A phenylalanine in a surface loop, flanked by helices that carry both greasy and charged side chains, is the landmark of this site. The target is L-2-amino-thiazoline-4-carboxylic acid hydrolase from Bacillota, and the binder is a helical miniprotein of 80 residues. Every structure and every effect on binding described here comes from computer prediction, and none is measured.

Target sequence: MSITNEAKIKDPSTQAMRGLCAKRATTICYMIDEAKKLGLDDAFARKAIWQYGLDIGNEIKKQMKDPSDMVEFAEFFGIGFDKNIYEMQTVAADAEKLHIDFHYCPYVAQWLKMGRPVAELDRLCDIAMEGDRAIGACFEDFKFTLGKTIAQGNCVCEIRFDKVGK

Starting binder: SGRKKRLSPKEMDEEFMGSVAKLKKAATAGEISKVLTAAKKILKAQGLKEFQIQDVLAALAEQAKDPELSAEILRKVLKQ

The predicted pose of the binder on its target:
């Protein structure tokens, strides 16, 4: 299995921000390595990243006029430099859903650069995605689903928010 | 005028690089604080959330003439 993860956006600001993502990816990886030496699994990392995601999602929720409004949520998710960092492409956005494809993953890029086995990348990506799962969990009316990912050998990461209770 | 205009990705990159240029020349805590505070204001006006603002300002501080002093000053700017 091979990984395709080539950045098309080369803006200096985007590269600087990806550098911070790379540091986060490195630190996550080394903390999990040290936990394994102590006979622990990755539960601690999932819990920590979950709390980080709750903080993000609750900040978004507080700024929204209507926390059930998917269109308004889309105005907060992926703004600023994030669109370029992950090379985000909106594939569907309406009152019922926000579906985005990420065409680049700076975390996968860093783990490959560190020489991590391709077989580990799916697990590492899944751990990191606890953040997005927690963002979704802040909203009673939304459900987050992680679809196919670059770490699995696909062309994109499928980020999917959908309204529930239909 | 475009006072309520959301900056394009190119304009955001230009603002970032403008701040980097100023931080490459900043020799004092006061000069560093002024650049980081101005950048924070722009990012907040763009609707970025606190965690996003922290990340961008940290990336700017890493590009400064004195990254260690800039990181120290950034901590104070973030508390404002």
């Amino acid at each position: 299995m091979s990984i395709t993860n080539e950045a098309k956006i080369k803006d200096p600001s985007t590269q600087a921000m990806r550098g911070l993502c790379a540091k986060r990816a490195t630190t996550i990886c080394y903390m999990i390595d040290e936990a394994k030496k102590l006979g622990l699994d990755d539960a601690f990392a999932r819990k920590a990243i979950w709390q980080y995601g709750l903080d993000i999602g609750n900040e978004i929720k507080k700024q929204m006029k209507d926390p059930s409004d998917m269109v308004e949520f889309a105005e907060f998710f992926g703004i600023g430099f994030d669109k370029n960092i992950y090379e985000m492409q909106t594939v569907a956005a309406d009152a019922e859903k926000l579906h985005i494809d990420f065409h680049y993953c700076p975390y996968v890029a860093q783990w490959l650069k560190m020489g991590r086995p391709v077989a580990e990348l799916d697990r590492l990506c899944d751990i990191a995605m606890e953040g997005d799962r927690a963002i979704g969990a802040c909203f009673e009316d939304f459900k987050f689903t992680l679809g196919k990912t670059i770490a699995q050998g696909n062309c994109v990461c499928e980020i999917r928010f959908d309204k529930v209770g239909k | 005028s475009g006072r309520k205009k959301r900056l394009s990705p190119k304009e955001m990159d230009e603002e970032f690089m403008g701040s980097v240029a100023k931080l490459k020349k900043a020799a004092t805590a006061g000069e560093i604080s002024k650049v980081l505070t101005a950048a924070k204001k722009i990012l907040k006006a763009q609707g970025l959330k606190e965690f996003q603002i922290q990340d961008v300002l940290a990336a700017l501080a890493e590009q400064a003439k004195d990254p260690e002093l800039s990181a120290e000053i950034l901590r104070k700017v973030l508390k404002q």

The binder's first and third helices meet around that landmark, the target's Phe81. Each mutant is built on the incumbent, the best design so far, and compared with it.

## Mutant 1: Met12Gly and Glu62Ala

In the binder, Met12 rests against the target's Phe81, and Glu62 forms a salt bridge with the target's Lys23. Swapping both is predicted to weaken binding greatly, and the model can no longer place the binder reliably. A hydrophobic contact and a charge pair go together, and glycine may also loosen the first helix, so the blame cannot be divided.

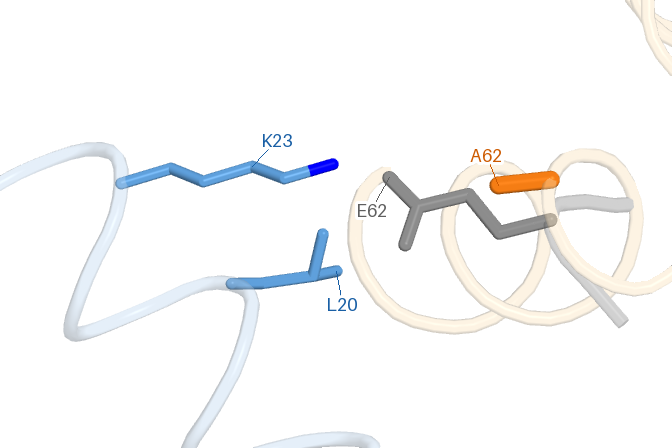
Glu62Ala, laid onto the earlier pose near the target's Leu20 and Lys23, with the old side chain gray, the new one orange and target residues blue. Here and below, any dashes link polar atoms that lie close in one sampled model; some don't hold up in repeat predictions, and the text doesn't count them.

## Mutant 2: Phe16Ile

The binder's Phe16 lies across the target's Ser13, Ala16 and Phe81. With isoleucine there, predicted affinity is far lower. No dependable pose emerges, but a short, branched side chain probably cannot cover the surface that the flat ring does.

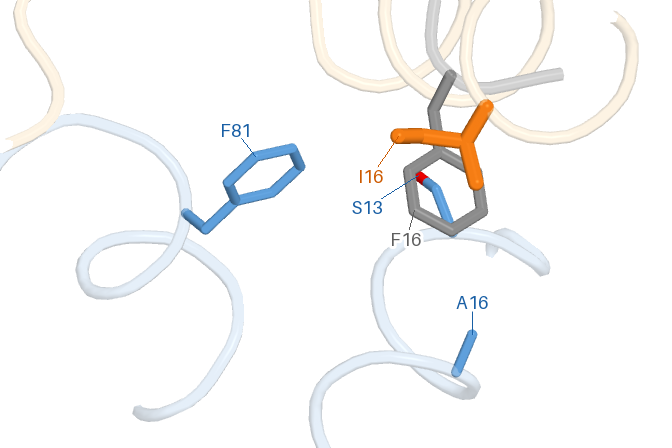
Phe16Ile beside the target's Ser13, Ala16 and Phe81.

## Mutant 3: Leu43Phe and Asp55Thr

Leu43, on the binder's second helix, only grazes the target's Phe81, while Asp55 on the third pairs with the target's Arg24. The modelled interface deteriorates, and the docking becomes uncertain. Threonine cannot keep the salt bridge, though crowding by the new ring could also contribute.

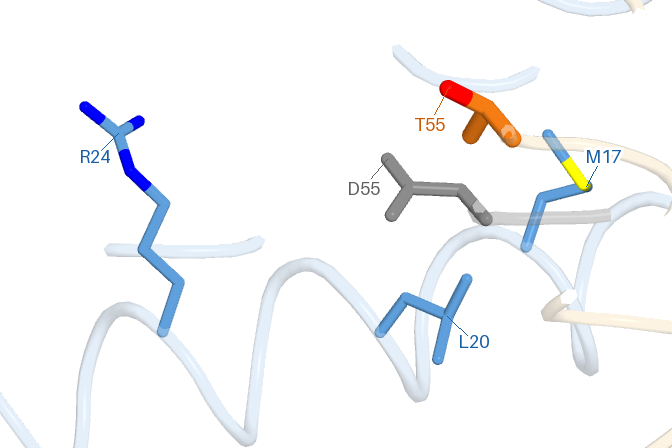
Asp55Thr with the target's Met17, Leu20 and Arg24.

## Mutant 4: Phe16Trp and Gln52Phe

This mutant enlarges the binder's ring next to the target's Phe81 and replaces Gln52, which hydrogen-bonds to the backbone of the target's Ile79. By the model, it is much less likely to bind, and its position is unresolved. Tryptophan may be too bulky, and phenylalanine cannot make that hydrogen bond; either could be responsible.

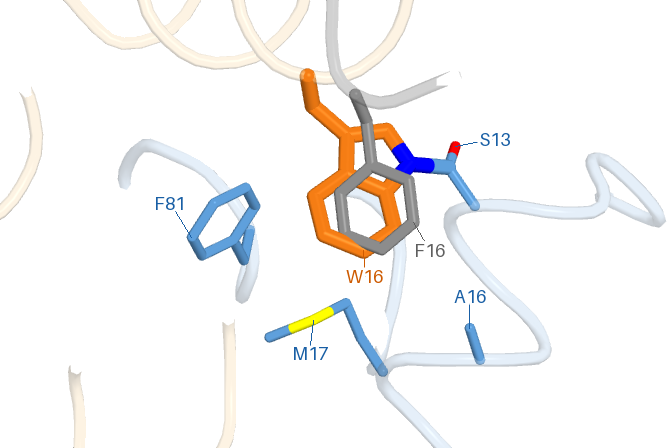
Phe16Trp among the target's Ser13, Ala16, Met17 and Phe81.

## Mutant 5: Phe51His

The binder's Phe51 leans on the target's Ile56. Predicted affinity is essentially unchanged by the swap, and the incumbent stays. Histidine keeps that contact and adds a hydrogen bond to the target's Glu59, while contact with the target's Leu20 passes from the binder's Ala59 to its Asp55. With both greasy and acidic neighbours, this spot seems to accept either ring.

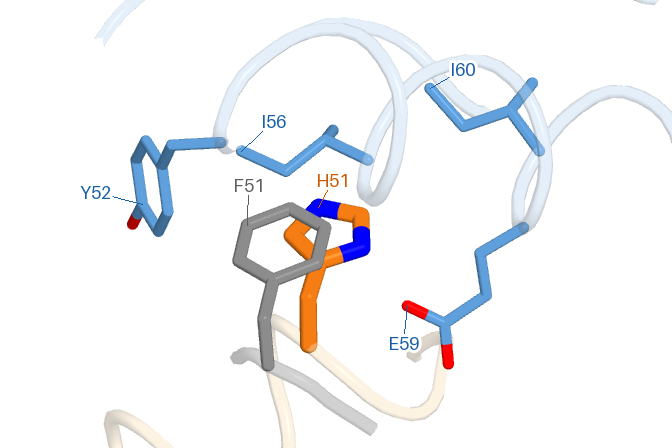
Phe51His near the target's Tyr52, Ile56, Glu59 and Ile60.

## Mutant 6: Gln46His and Val56Ile

The binder's Gln46 just brushes the target's Ile79, whereas Val56 nestles against the target's Met17 and Phe81. The modelled interface deteriorates sharply, leaving no trustworthy pose. Isoleucine adds only one carbon, which would suggest a tight fit at position 56, but the histidine could share the blame.

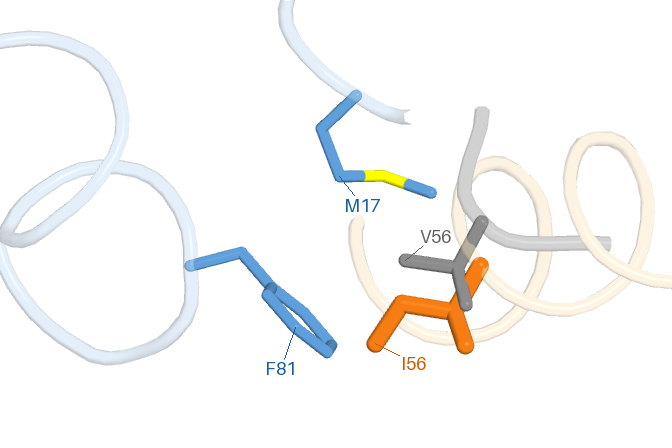
Val56Ile against the target's Met17 and Phe81.

## Mutant 7: Asp13Gln and Glu62Ile

The binder's Asp13 hydrogen-bonds to both the side chain and the backbone of the target's Ser13, despite sitting near the like charge of the target's Asp11. Glu62 is the partner of the target's Lys23. Replacing both acids is predicted to weaken binding severely, and no convincing arrangement is found. Any relief from repulsion is presumably outweighed by disturbed hydrogen bonds, the missing salt bridge, or both.

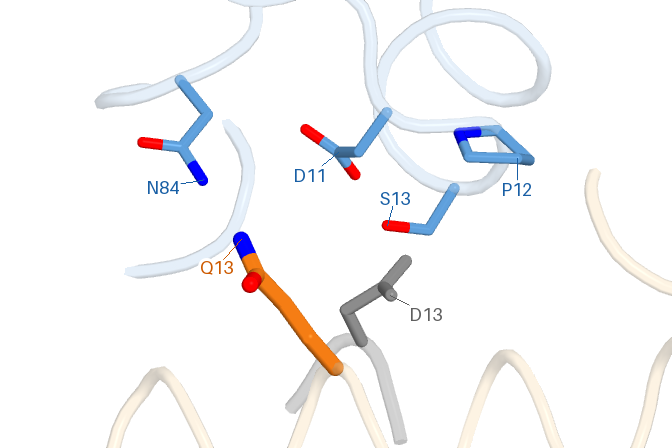
Asp13Gln by the target's Asp11, Pro12, Ser13 and Asn84.

## Mutant 8: Asp55Tyr and Val56Met

These binder neighbours do different jobs: Asp55 pairs with the target's Arg24, and Val56 touches its Met17 and Phe81. Predicted affinity falls, and the binder's placement is doubtful. Tyrosine gives up the charge and both new side chains need more room, so neither swap can be singled out.

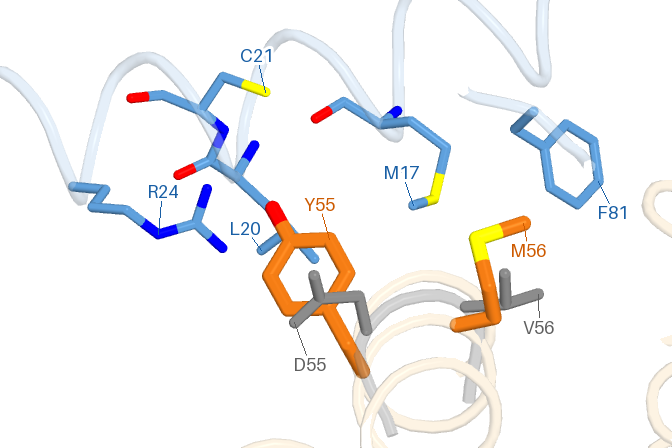
Asp55Tyr and Val56Met, laid onto the earlier pose, with the target's Met17, Leu20, Arg24 and Phe81.

## Mutant 9: Arg6Asn and Val56Phe

Arg6, in the binder's opening loop, makes glancing contact with the target's Ile79, and Val56 sits by the target's Met17 and Phe81. The model rates this mutant far less likely to bind and settles on no clear pose. A ring may well overfill the valine's space, although each enlargement here has come with a second swap.

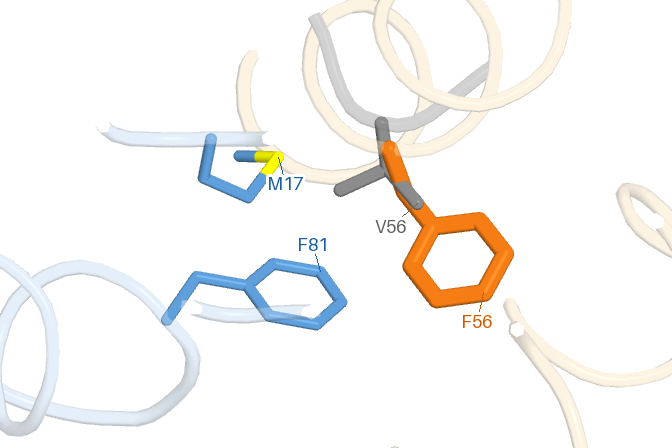
Val56Phe next to the target's Met17 and Phe81.

## Mutant 10: Leu48Val

From the loop before the binder's third helix, Leu48 reaches the target's Gly80. Shortening it is predicted to weaken binding. The pose is uncertain, but glycine offers no side chain to meet halfway, so valine may simply fall short of the target's backbone.

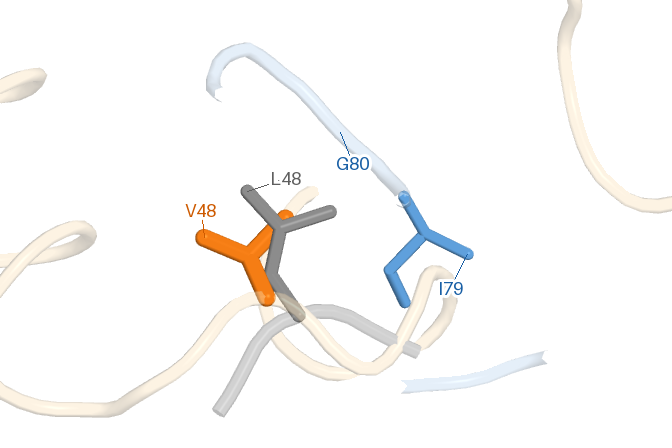
Leu48Val facing the target's Ile79 and Gly80.

## Mutant 11: Ala59Val

The binder's Ala59 touches only the target's Leu20. With valine, the modelled interface improves greatly, and this mutant becomes the incumbent. Val59 reaches the target's Ala16 and Met17 as well as Leu20, and the binder's Asp55 now meets Leu20 too. The added methyl groups probably fill a hydrophobic gap. That apparently outweighs two costs: the binder's Gln52 loses its hydrogen bond to the target's Ile79, and its Glu50 comes close to the target's like-charged Glu59.

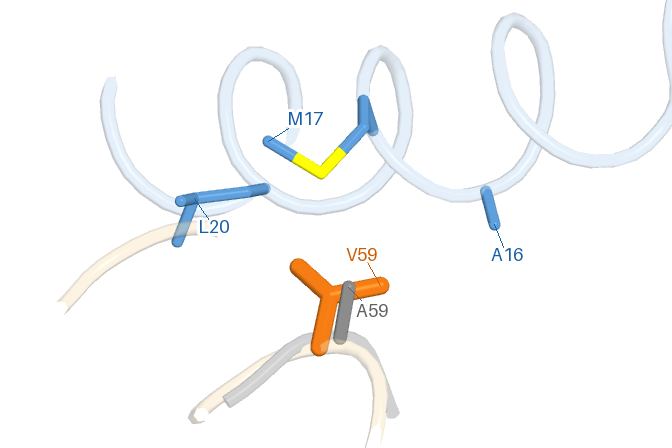
Ala59Val with the target's Ala16, Met17 and Leu20.

## Mutant 12: Arg6Ala and Phe16Val

In the Val59 incumbent, Arg6 skims the target's Ile79, and Phe16 contacts the target's Ser13, Ala16, Met17 and Phe81. Predicted affinity drops steeply, with no reliable docking. Losing the ring is the likelier cause, given the result with isoleucine alone, though Arg6Ala may contribute.

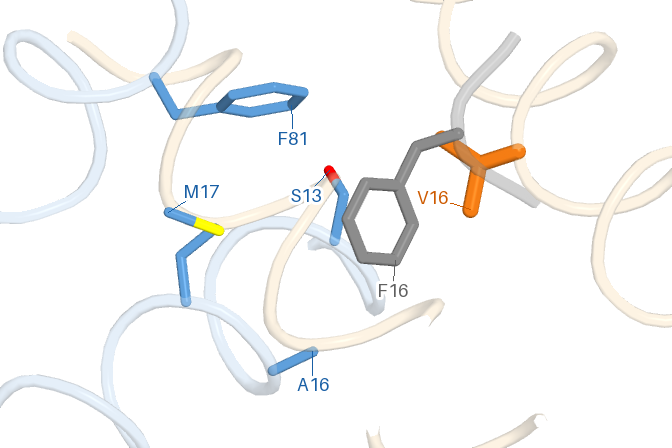
Phe16Val, laid onto the earlier pose, amid the target's Ser13, Ala16, Met17 and Phe81.

## Mutant 13: Gly2Arg and Lys49Leu

The binder's Gly2 has no steady partner, while Lys49 lies along the target's Glu59, Gln63 and Phe76. The pair is predicted to strengthen binding, and both swaps join Val59 in the incumbent. Leu49 keeps the target's Glu59 and Phe76 and exchanges Gln63 for Ile60. The binder's Gln52 gains a hydrogen bond to the target's Asp82, and its Glu50 no longer crowds the target's Glu59. Arg2 finds no lasting contact, so leucine's fit to a largely greasy patch is the plausible explanation, but it is not tested alone.

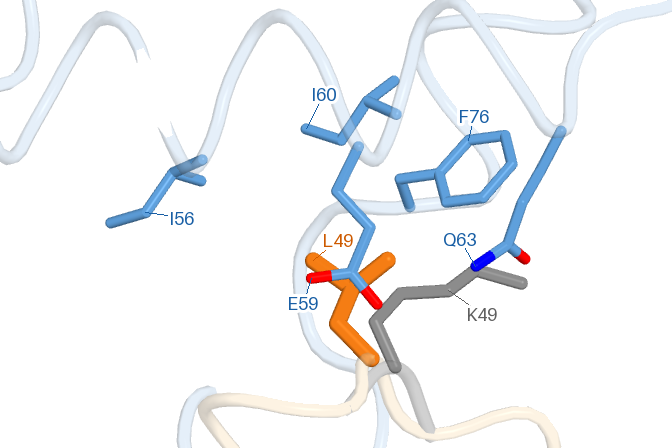
Lys49Leu among the target's Ile56, Glu59, Ile60, Gln63 and Phe76.

## Mutant 14: Val59Met

The binder's Val59 sits against the target's Ala16, Met17 and Leu20. Methionine makes the design far less likely to bind, by the model. It touches the same residues, and the binder's Glu50 again nears the target's Glu59, so the contacts hardly explain a loss this large. Perhaps a gap too roomy for alanine is too shallow for a long, flexible chain.

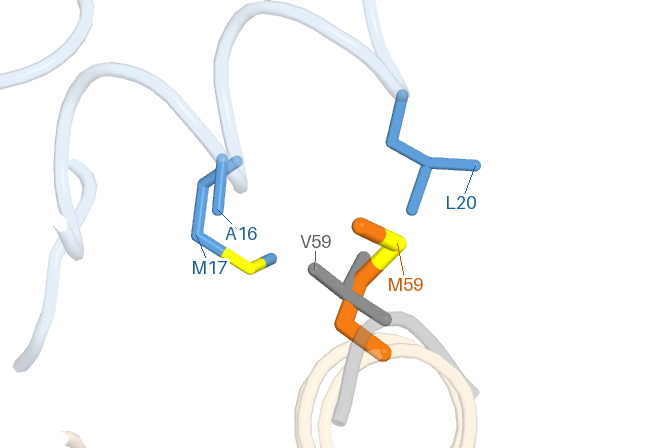
Val59Met against the target's Ala16, Met17 and Leu20.

## Mutant 15: Asp55Glu

The binder's Asp55 touches the target's Leu20 and forms the salt bridge with its Arg24. Lengthening the acid lowers predicted affinity. Both interactions survive, and the binder's Gln63 picks up the target's Ala16. However, the binder's Leu49 loses the target's Ile60, Gln52 loses the target's Ile79, and Glu50 loses its backbone hydrogen bond to the target's Glu59. The extra carbon may nudge the start of the third helix out of place.

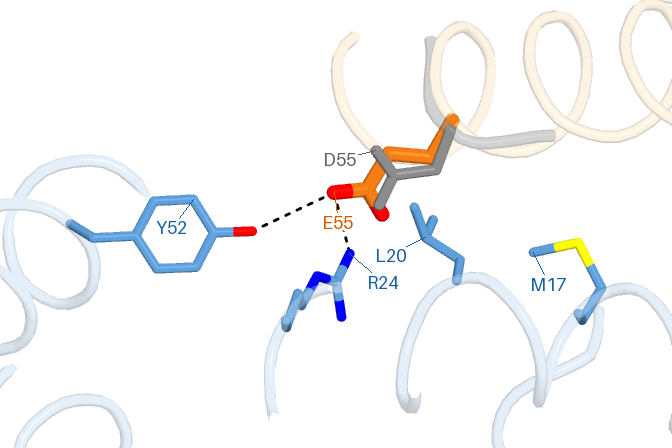
Asp55Glu with the target's Met17, Leu20, Arg24 and Tyr52.

## What the target wants

The best design overall is mutant 13, carrying Gly2Arg, Lys49Leu and Ala59Val. Its interface is modelled with confidence, and it is far more likely to bind than the start, by the model.

Final binder: SRRKKRLSPKEMDEEFMGSVAKLKKAATAGEISKVLTAAKKILKAQGLLEFQIQDVLAVLAEQAKDPELSAEILRKVLKQ

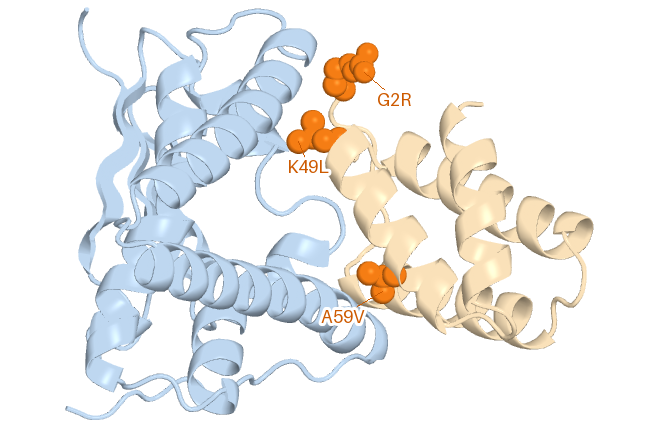
The final complex, with the target pale blue, the binder pale orange and the side chains that differ from the start as orange spheres.

The predictions favor closely sized hydrophobic side chains over the target's Ala16, Met17, Leu20 and Phe81. The clearest preferences in the binder are valine at 59, over alanine or methionine, and phenylalanine at 16. Met12 and Val56 complete the cover of Phe81, though they are only changed in pairs. Leucine suits binder position 48, against the target's Gly80, and probably 49, against its Ile60 and Phe76. Position 51 accepts phenylalanine or histidine.

Around this core, the predictions favor keeping the binder's acids: Asp55 for the target's Arg24 and, on evidence from paired swaps only, Glu62 for its Lys23 and Asp13 for its Ser13. They argue against shrinking binder positions 16 and 48, lengthening Asp55 or Val59 and, more tentatively, enlarging Val56. Even a swap that keeps the charge or the greasy character can lower predicted affinity here if its size differs.